Nanobody variants against Caenorhabditis elegans profilin-1

The target was profilin-1 (pfn-1) from Caenorhabditis elegans.

Target sequence: MSGWNAYIDTMTAAAPSIKRCAIVGAADGSVWARTEADNVFKASEEELKTFVALFNDVTQVPAKGADIEGVHYVVPRTEESLIFGKKENTGFFAVKTKSAVLIAVYEGPNEVAAQVRKAVESMQTYLNNAGY

Starting nanobody (VHH), numbered sequentially along the chain: QVQLQESGGGLVQPGGSLRLSCAASGFTFSTFSMYWVRQAPEKGLEWVSTISYTGSLKYYKDSVKGRFTVSRDNAKNTLYLQMNSLKPEDAAQYYCAMWYDWFTGSFGEFDSRGQGTQVTVSS

A model of the two together, with the target as the first chain:
Amino acid sequence: MSGWNAYIDTMTAAAPSIKRCAIVGAADGSVWARTEADNVFKASEEELKTFVALFNDVTQVPAKGADIEGVHYVVPRTEESLIFGKKENTGFFAVKTKSAVLIAVYEGPNEVAAQVRKAVESMQTYLNNAGY
Amino acid sequence: QVQLQESGGGLVQPGGSLRLSCAASGFTFSTFSMYWVRQAPEKGLEWVSTISYTGSLKYYKDSVKGRFTVSRDNAKNTLYLQMNSLKPEDAAQYYCAMWYDWFTGSFGEFDSRGQGTQVTVSS
Repeated sequence: MSGWNAYIDTMTAAAPSIKRCAIVGAADGSVWARTEADNVFKASEEELKTFVALFNDVTQVPAKGADIEGVHYVVPRTEESLIFGKKENTGFFAVKTKSAVLIAVYEGPNEVAAQVRKAVESMQTYLNNAGY
Repeated sequence: QVQLQESGGGLVQPGGSLRLSCAASGFTFSTFSMYWVRQAPEKGLEWVSTISYTGSLKYYKDSVKGRFTVSRDNAKNTLYLQMNSLKPEDAAQYYCAMWYDWFTGSFGEFDSRGQGTQVTVSS
């Protein structure tokens, strides 16, 4: 618990426009850690299971969009291990590692989104190199 | 081109105060979160503080919480770090930056920082 919570703290400090984030199991969407208290990441077990399954075929995601925390996002692009969702002045980046999916929900302009992307991609690389 | 210029460093006694400034140009300052980072001799870069693009969210390294305050004035394209109750361990070259990679301890490819400003605390 505390080990994975440290990654949540690092991500929010690294990209302060992240409003909520989570680390979930890539196979089933189970929550390993998430932002809590005033910024609780609130996605249902069923929603997370559906969400992580999007990484099984990211090419279908832009046509459908994606839902997280009950919010529907337009997905303007994907990469093999990355999904970017956008809704007005908010969005998310989700990246997949060997064992996990990192989800960061942010608010702000495109320049802030780029900083969020760098934070999640840096953690993605770190976790993959550590075997996760 | 992006330019960041730090100022306000100097020599102070333990317990003293300094206010660092970072003048920004060449980009839309108000749309970037900003970072304060420091480097002491024989040490790597050390994150000090982060401030969101609006200034509404502020984060600090544990050892400076309660002593340092980060702020920004988006109308003046300026980032600030108010440093109170300075200690010898705060002595370092201080940089403002547009990015800091927590996992590599570097500025990465987003290495837009100034020359830094020296903070010296007499021992």

All structures and effects on binding described here were computed, not measured, and reflect how a structure prediction model judged each interface.

The first mutant carried F32H in CDR1, where the nanobody's F32 rested against E111 on a target helix. The substitution was predicted to be harmless but brought no gain, so the starting design remained the running best. H32 kept the contact with E111. A smaller, more polar ring could apparently do the same job as phenylalanine beside this glutamate.

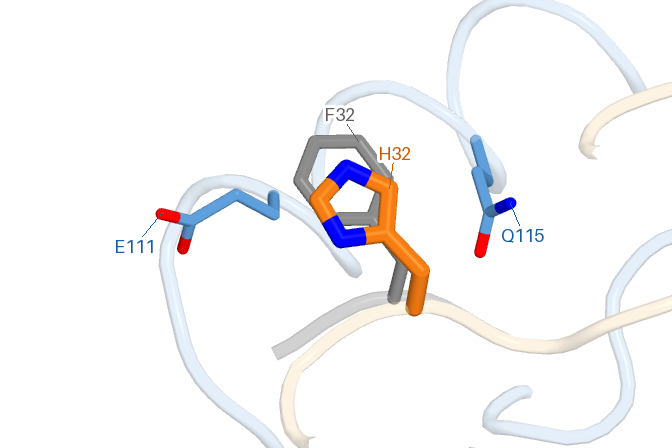
F32H with target residues E111 and Q115, showing the old side chain in gray, the new one in orange and the target's residues in blue. Dashes in these pictures mark polar contacts in a single prediction; the text counts only contacts that most of the models share.

T31Y changed the neighboring CDR1 residue, a threonine that lay against P109 and E111 of the target. This mutant ranked worse than the starting design and was dropped. Y31 still touched both residues, and the binder's F32 picked up a contact with target Q115. In CDR3, however, W99 lost its contact with Q115 and F103 lost its contact with target Y7. Making room for the larger ring may have shifted the nanobody at the expense of packing elsewhere.

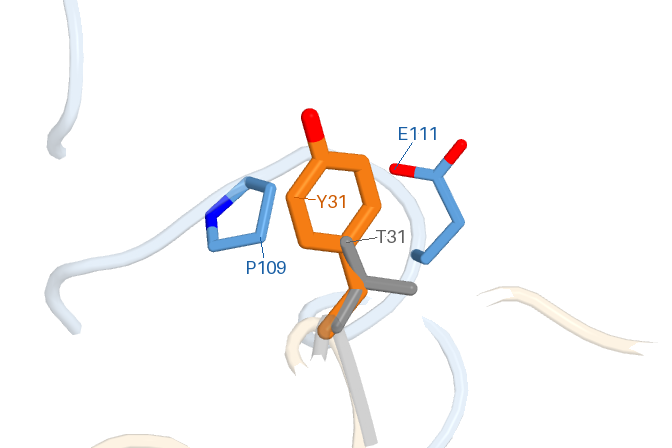
T31Y with target residues P109 and E111.

Y53F removed the hydroxyl from a CDR2 tyrosine that covered the target's loop residues G108 and P109 and the helical V112. The modelled interaction got weaker than in the starting design, and Y53 was kept. F53 touched the same residues, so the differences lay elsewhere: binder E109 formed a salt bridge with target K118, while binder F32 parted from target E111 and binder L57 from target P16. The lost packing may have outweighed the new charge pair, although the contacts did not reveal what the hydroxyl itself contributed.

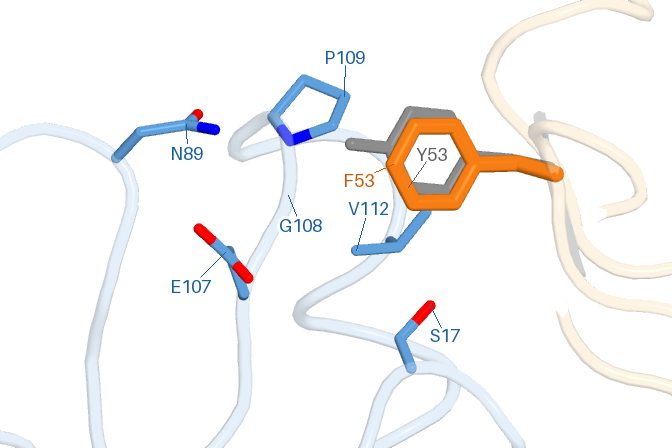
Y53F with target residues S17, N89, E107, G108, P109 and V112.

F32Y added a hydroxyl to the CDR1 phenylalanine lying against target E111. Predicted affinity increased, and this mutant became the running best. Y32 had the same partner as F32 and formed no new hydrogen bond to the target, so the contacts alone did not explain the gain. One possibility is that tyrosine combined a full-sized ring with a polar tip suited to the surroundings of a glutamate, whereas phenylalanine and histidine each offered only part of that combination.

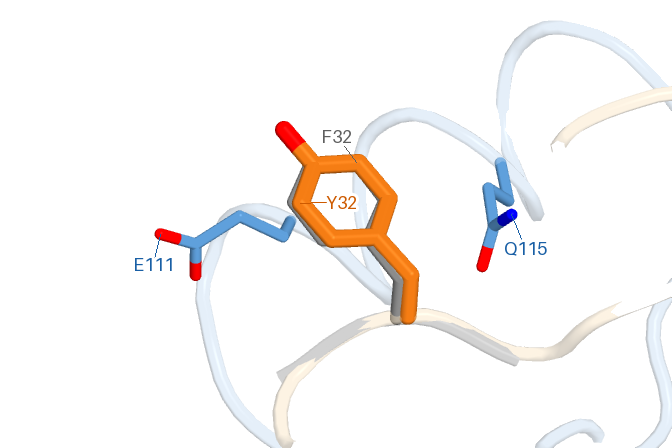
F32Y with target residues E111 and Q115.

On the F32Y background, S33W put tryptophan in place of a CDR1 serine that touched target P16 and made a backbone hydrogen bond to target Q115. The mutant ranked far worse than the running best and was discarded. The nanobody could no longer be placed reliably on the target, so no contacts could be assigned to W33. The likely cause was size, since an indole needs much more room than the serine occupied between the P16 loop and the Q115 helix.

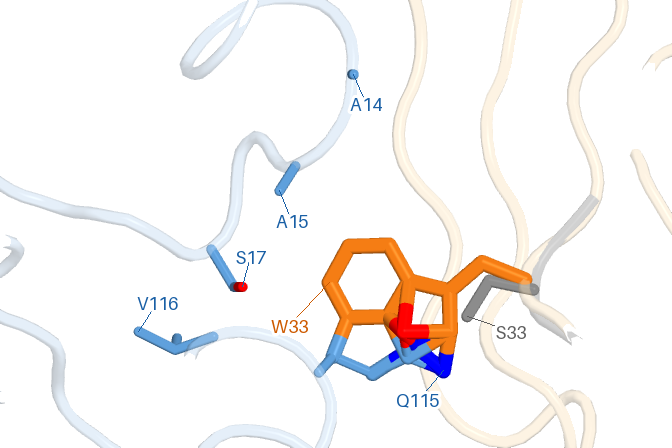
S33W, with the old binder laid onto the new pose, beside target residues A14, A15, S17, Q115 and V116.

S33N exchanged the same serine, with its contacts to target P16 and Q115, for asparagine. Predicted affinity was essentially unchanged, and the running best kept S33. N33 preserved the P16 contact and the backbone hydrogen bond, and it added both packing and a further hydrogen bond to Q115. These extra interactions may only have repaid the cost of taking an amide out of water. Together with the tryptophan result, this suggested that the site had room for a modest side chain but not a bulky one.

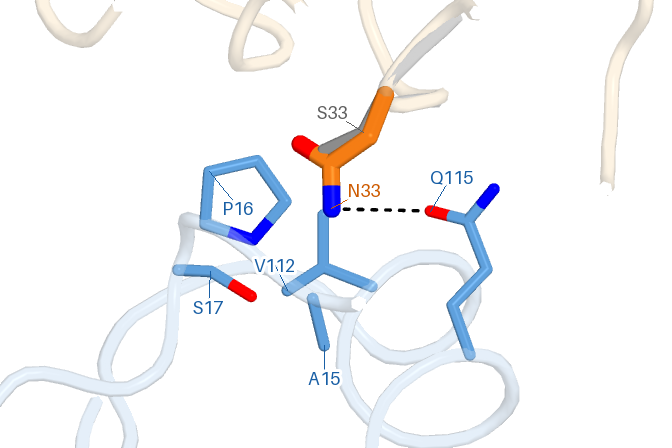
S33N with target residues A15, P16, S17, V112 and Q115.

L57I swapped a CDR2 leucine, which leaned on target P16, for its isomer. The modelled interaction became much stronger, making F32Y/L57I the running best. I57 also touched only P16, so the size of the gain was not evident from the contacts. Isoleucine branches closer to the backbone than leucine and favors extended conformations. It may have steadied this part of CDR2 or fitted the proline ring more closely.

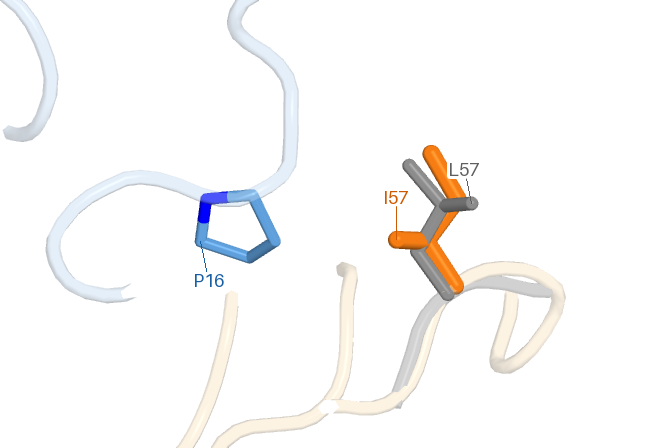
L57I with target residue P16.

M98K introduced a positive charge in CDR3, at a methionine whose only link to the target was a backbone hydrogen bond to Q115. The mutant ranked about level with F32Y/L57I and was not carried forward. K98 made the same bond. Because that interaction used the main chain, it was probably insensitive to the change from a nonpolar side chain to a charged one.

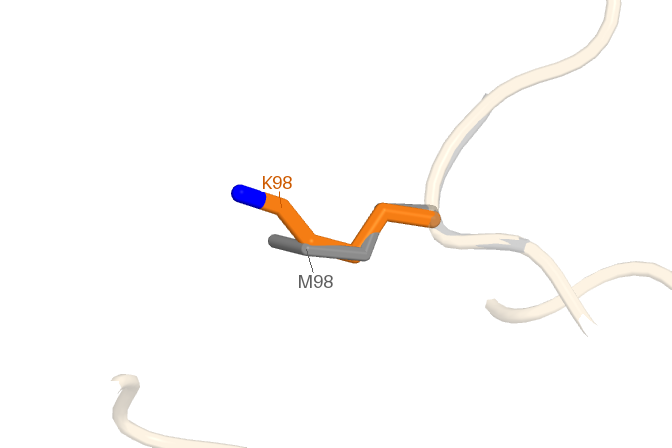
M98K, with no target residue close enough to be drawn.

T50L replaced a CDR2 threonine that hydrogen-bonded to the backbone of target A13 and sat against target P16. The substitution was predicted to be very harmful, and F32Y/L57I stayed the running best. No trustworthy arrangement of the complex emerged from which to read new contacts. Leucine lacks the hydroxyl needed for the hydrogen bond and is also larger than threonine. Either the missing bond or crowding could have been responsible, and this mutant did not separate the two.

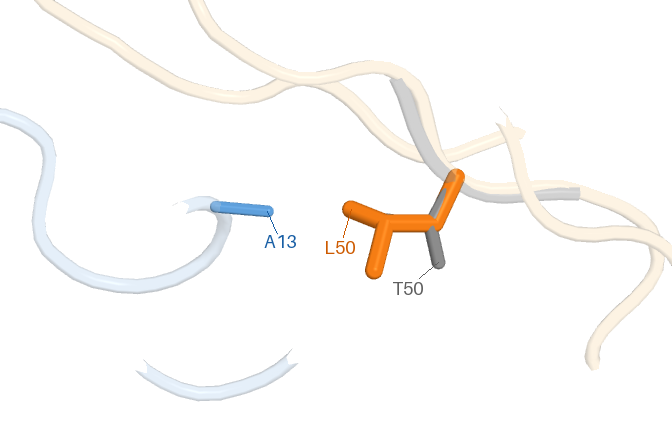
T50L, with the old binder laid onto the new pose, beside target residue A13.

M98Q placed a neutral amide at the CDR3 position where methionine bonded to target Q115 through its backbone. The modelled interaction was about as strong as in the running best, so M98 stayed. Q98 retained the backbone bond, while the nanobody's framework residue W47 lost its contact with target A13. The result suggested that neither the methionine side chain nor that particular framework contact contributed much.

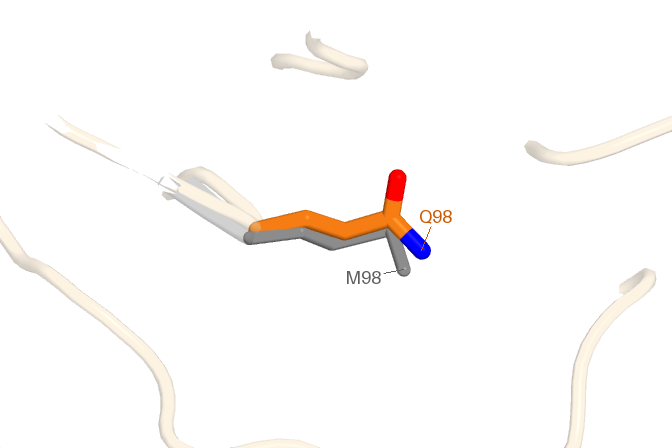
M98Q, which had no target residue near enough to show.

W102L reduced the size of a CDR3 residue whose indole lay across T10, A13 and A14 on the helix near the target's N-terminus. It was predicted to be helpful, and F32Y/L57I/W102L took over as the running best. L102 reached all the same target residues. Threonine and alanines present a surface of short side chains, and leucine may have covered it with less crowding than a broad, rigid indole, though the unchanged contacts could not confirm this.

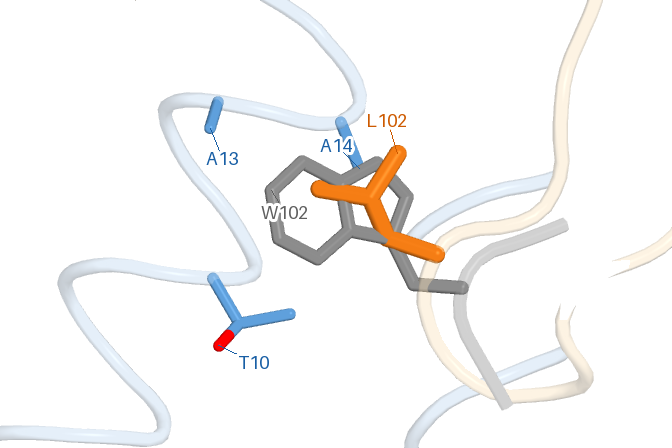
W102L with target residues T10, A13 and A14.

Y53F was then made on the F32Y/L57I/W102L background, where the binder's tyrosine still lay over target G108, P109 and V112. This time the mutant ranked about the same as the running best, which retained Y53. F53 kept those contacts, and nothing was lost elsewhere. The earlier penalty had come with lost contacts at binder positions 32 and 57, both of which had since been substituted. The newer background may have held its pose more firmly, but the tolerance could not be traced to any one substitution.

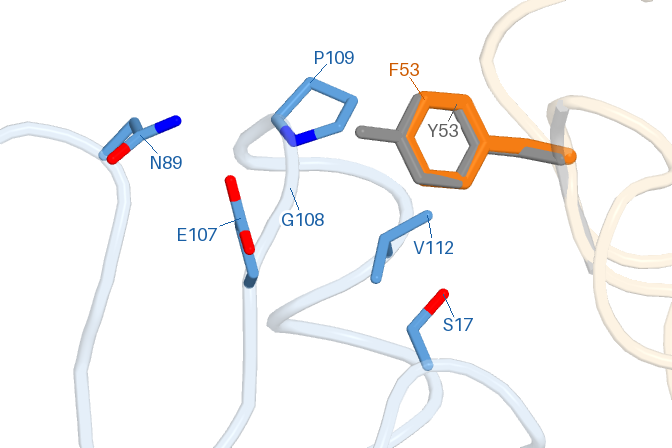
Y53F in the F32Y/L57I/W102L background, with target residues S17, N89, E107, G108, P109 and V112.

Y59L substituted a CDR2 tyrosine that, in the running best, spanned target T12, A13 and P16. Predicted affinity decreased sharply, and the substitution was rejected. L59 reached only A13, and in CDR3 the binder's F103 lost its contact with target Y126. Leucine was probably too short to bridge the end of the helix and the following loop as the tyrosine ring had, and the distant loss hinted that Y59 also helped to set the nanobody's orientation.

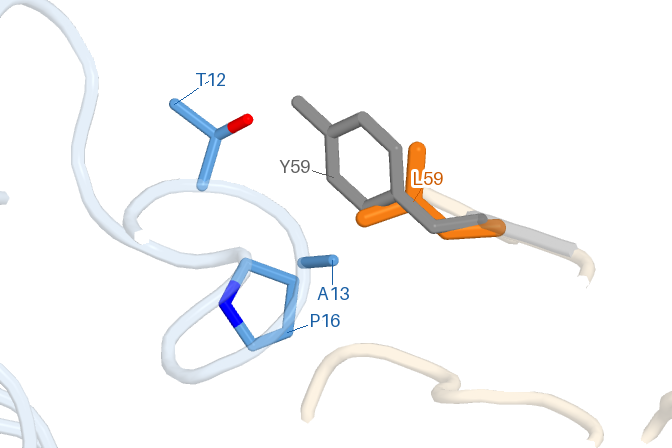
Y59L with target residues T12, A13 and P16.

M98N put a shorter polar side chain on the CDR3 residue whose backbone bonded to target Q115. The change was predicted to be harmless, with no advantage over the running best, and was not kept. N98 preserved the hydrogen bond, as lysine and glutamine had. The agreement among these variants supported the view that this position served the interface through its main chain.

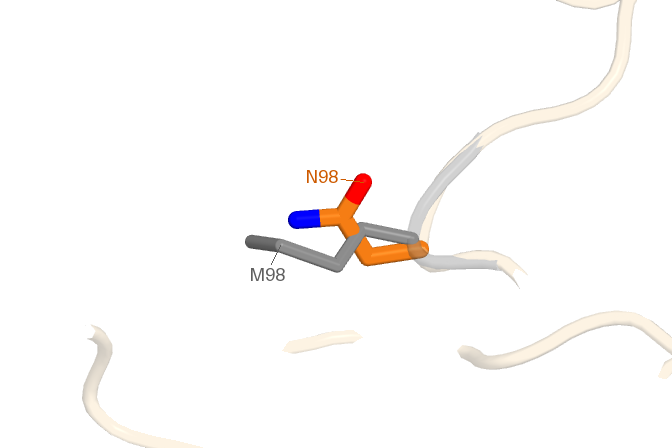
M98N, with no target residue within drawing distance.

The best design overall was F32Y/L57I/W102L. It ranked far better than the starting nanobody, and its interface was predicted with confidence.

Final sequence: QVQLQESGGGLVQPGGSLRLSCAASGFTFSTYSMYWVRQAPEKGLEWVSTISYTGSIKYYKDSVKGRFTVSRDNAKNTLYLQMNSLKPEDAAQYYCAMWYDLFTGSFGEFDSRGQGTQVTVSS

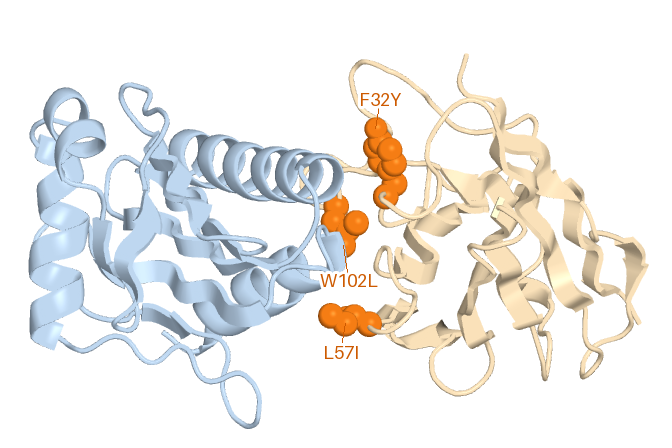
The whole final complex, with the target in pale blue, the binder in pale orange and the side chains changed by F32Y/L57I/W102L as orange spheres.

The predictions favored a binder that fitted closely around target P16 and the helix end just before it. On the nanobody, this meant a small residue at 33 (serine or asparagine), threonine at 50 to bond with the backbone of target A13, isoleucine rather than leucine at 57, and tyrosine at 59 to reach from target T12 to P16. Against the target's G108 to V112 stretch, tyrosine was the preferred ring at binder position 32 and the safer choice at 53, while threonine ranked above tyrosine at 31.

In CDR3, the predictions favored leucine over tryptophan at 102, facing target T10, A13 and A14, whereas position 98 accepted every side chain tried. Other binder residues contributed to the final interface but were never varied, so their preferences remained unknown. Among them, Y35 bonded to the backbone of target A14, W99 lay along target Q115, K118 and A119, D101 bonded to target S122, and F103 nestled among target T10, M11, S122, M123 and Y126. The changes to avoid, on these predictions, were a large aromatic at binder position 31 or 33, and leucine in place of T50 or Y59. Every predicted gain came from a different side chain meeting the same target residues, which suggested that the fit of existing contacts mattered more here than adding new ones.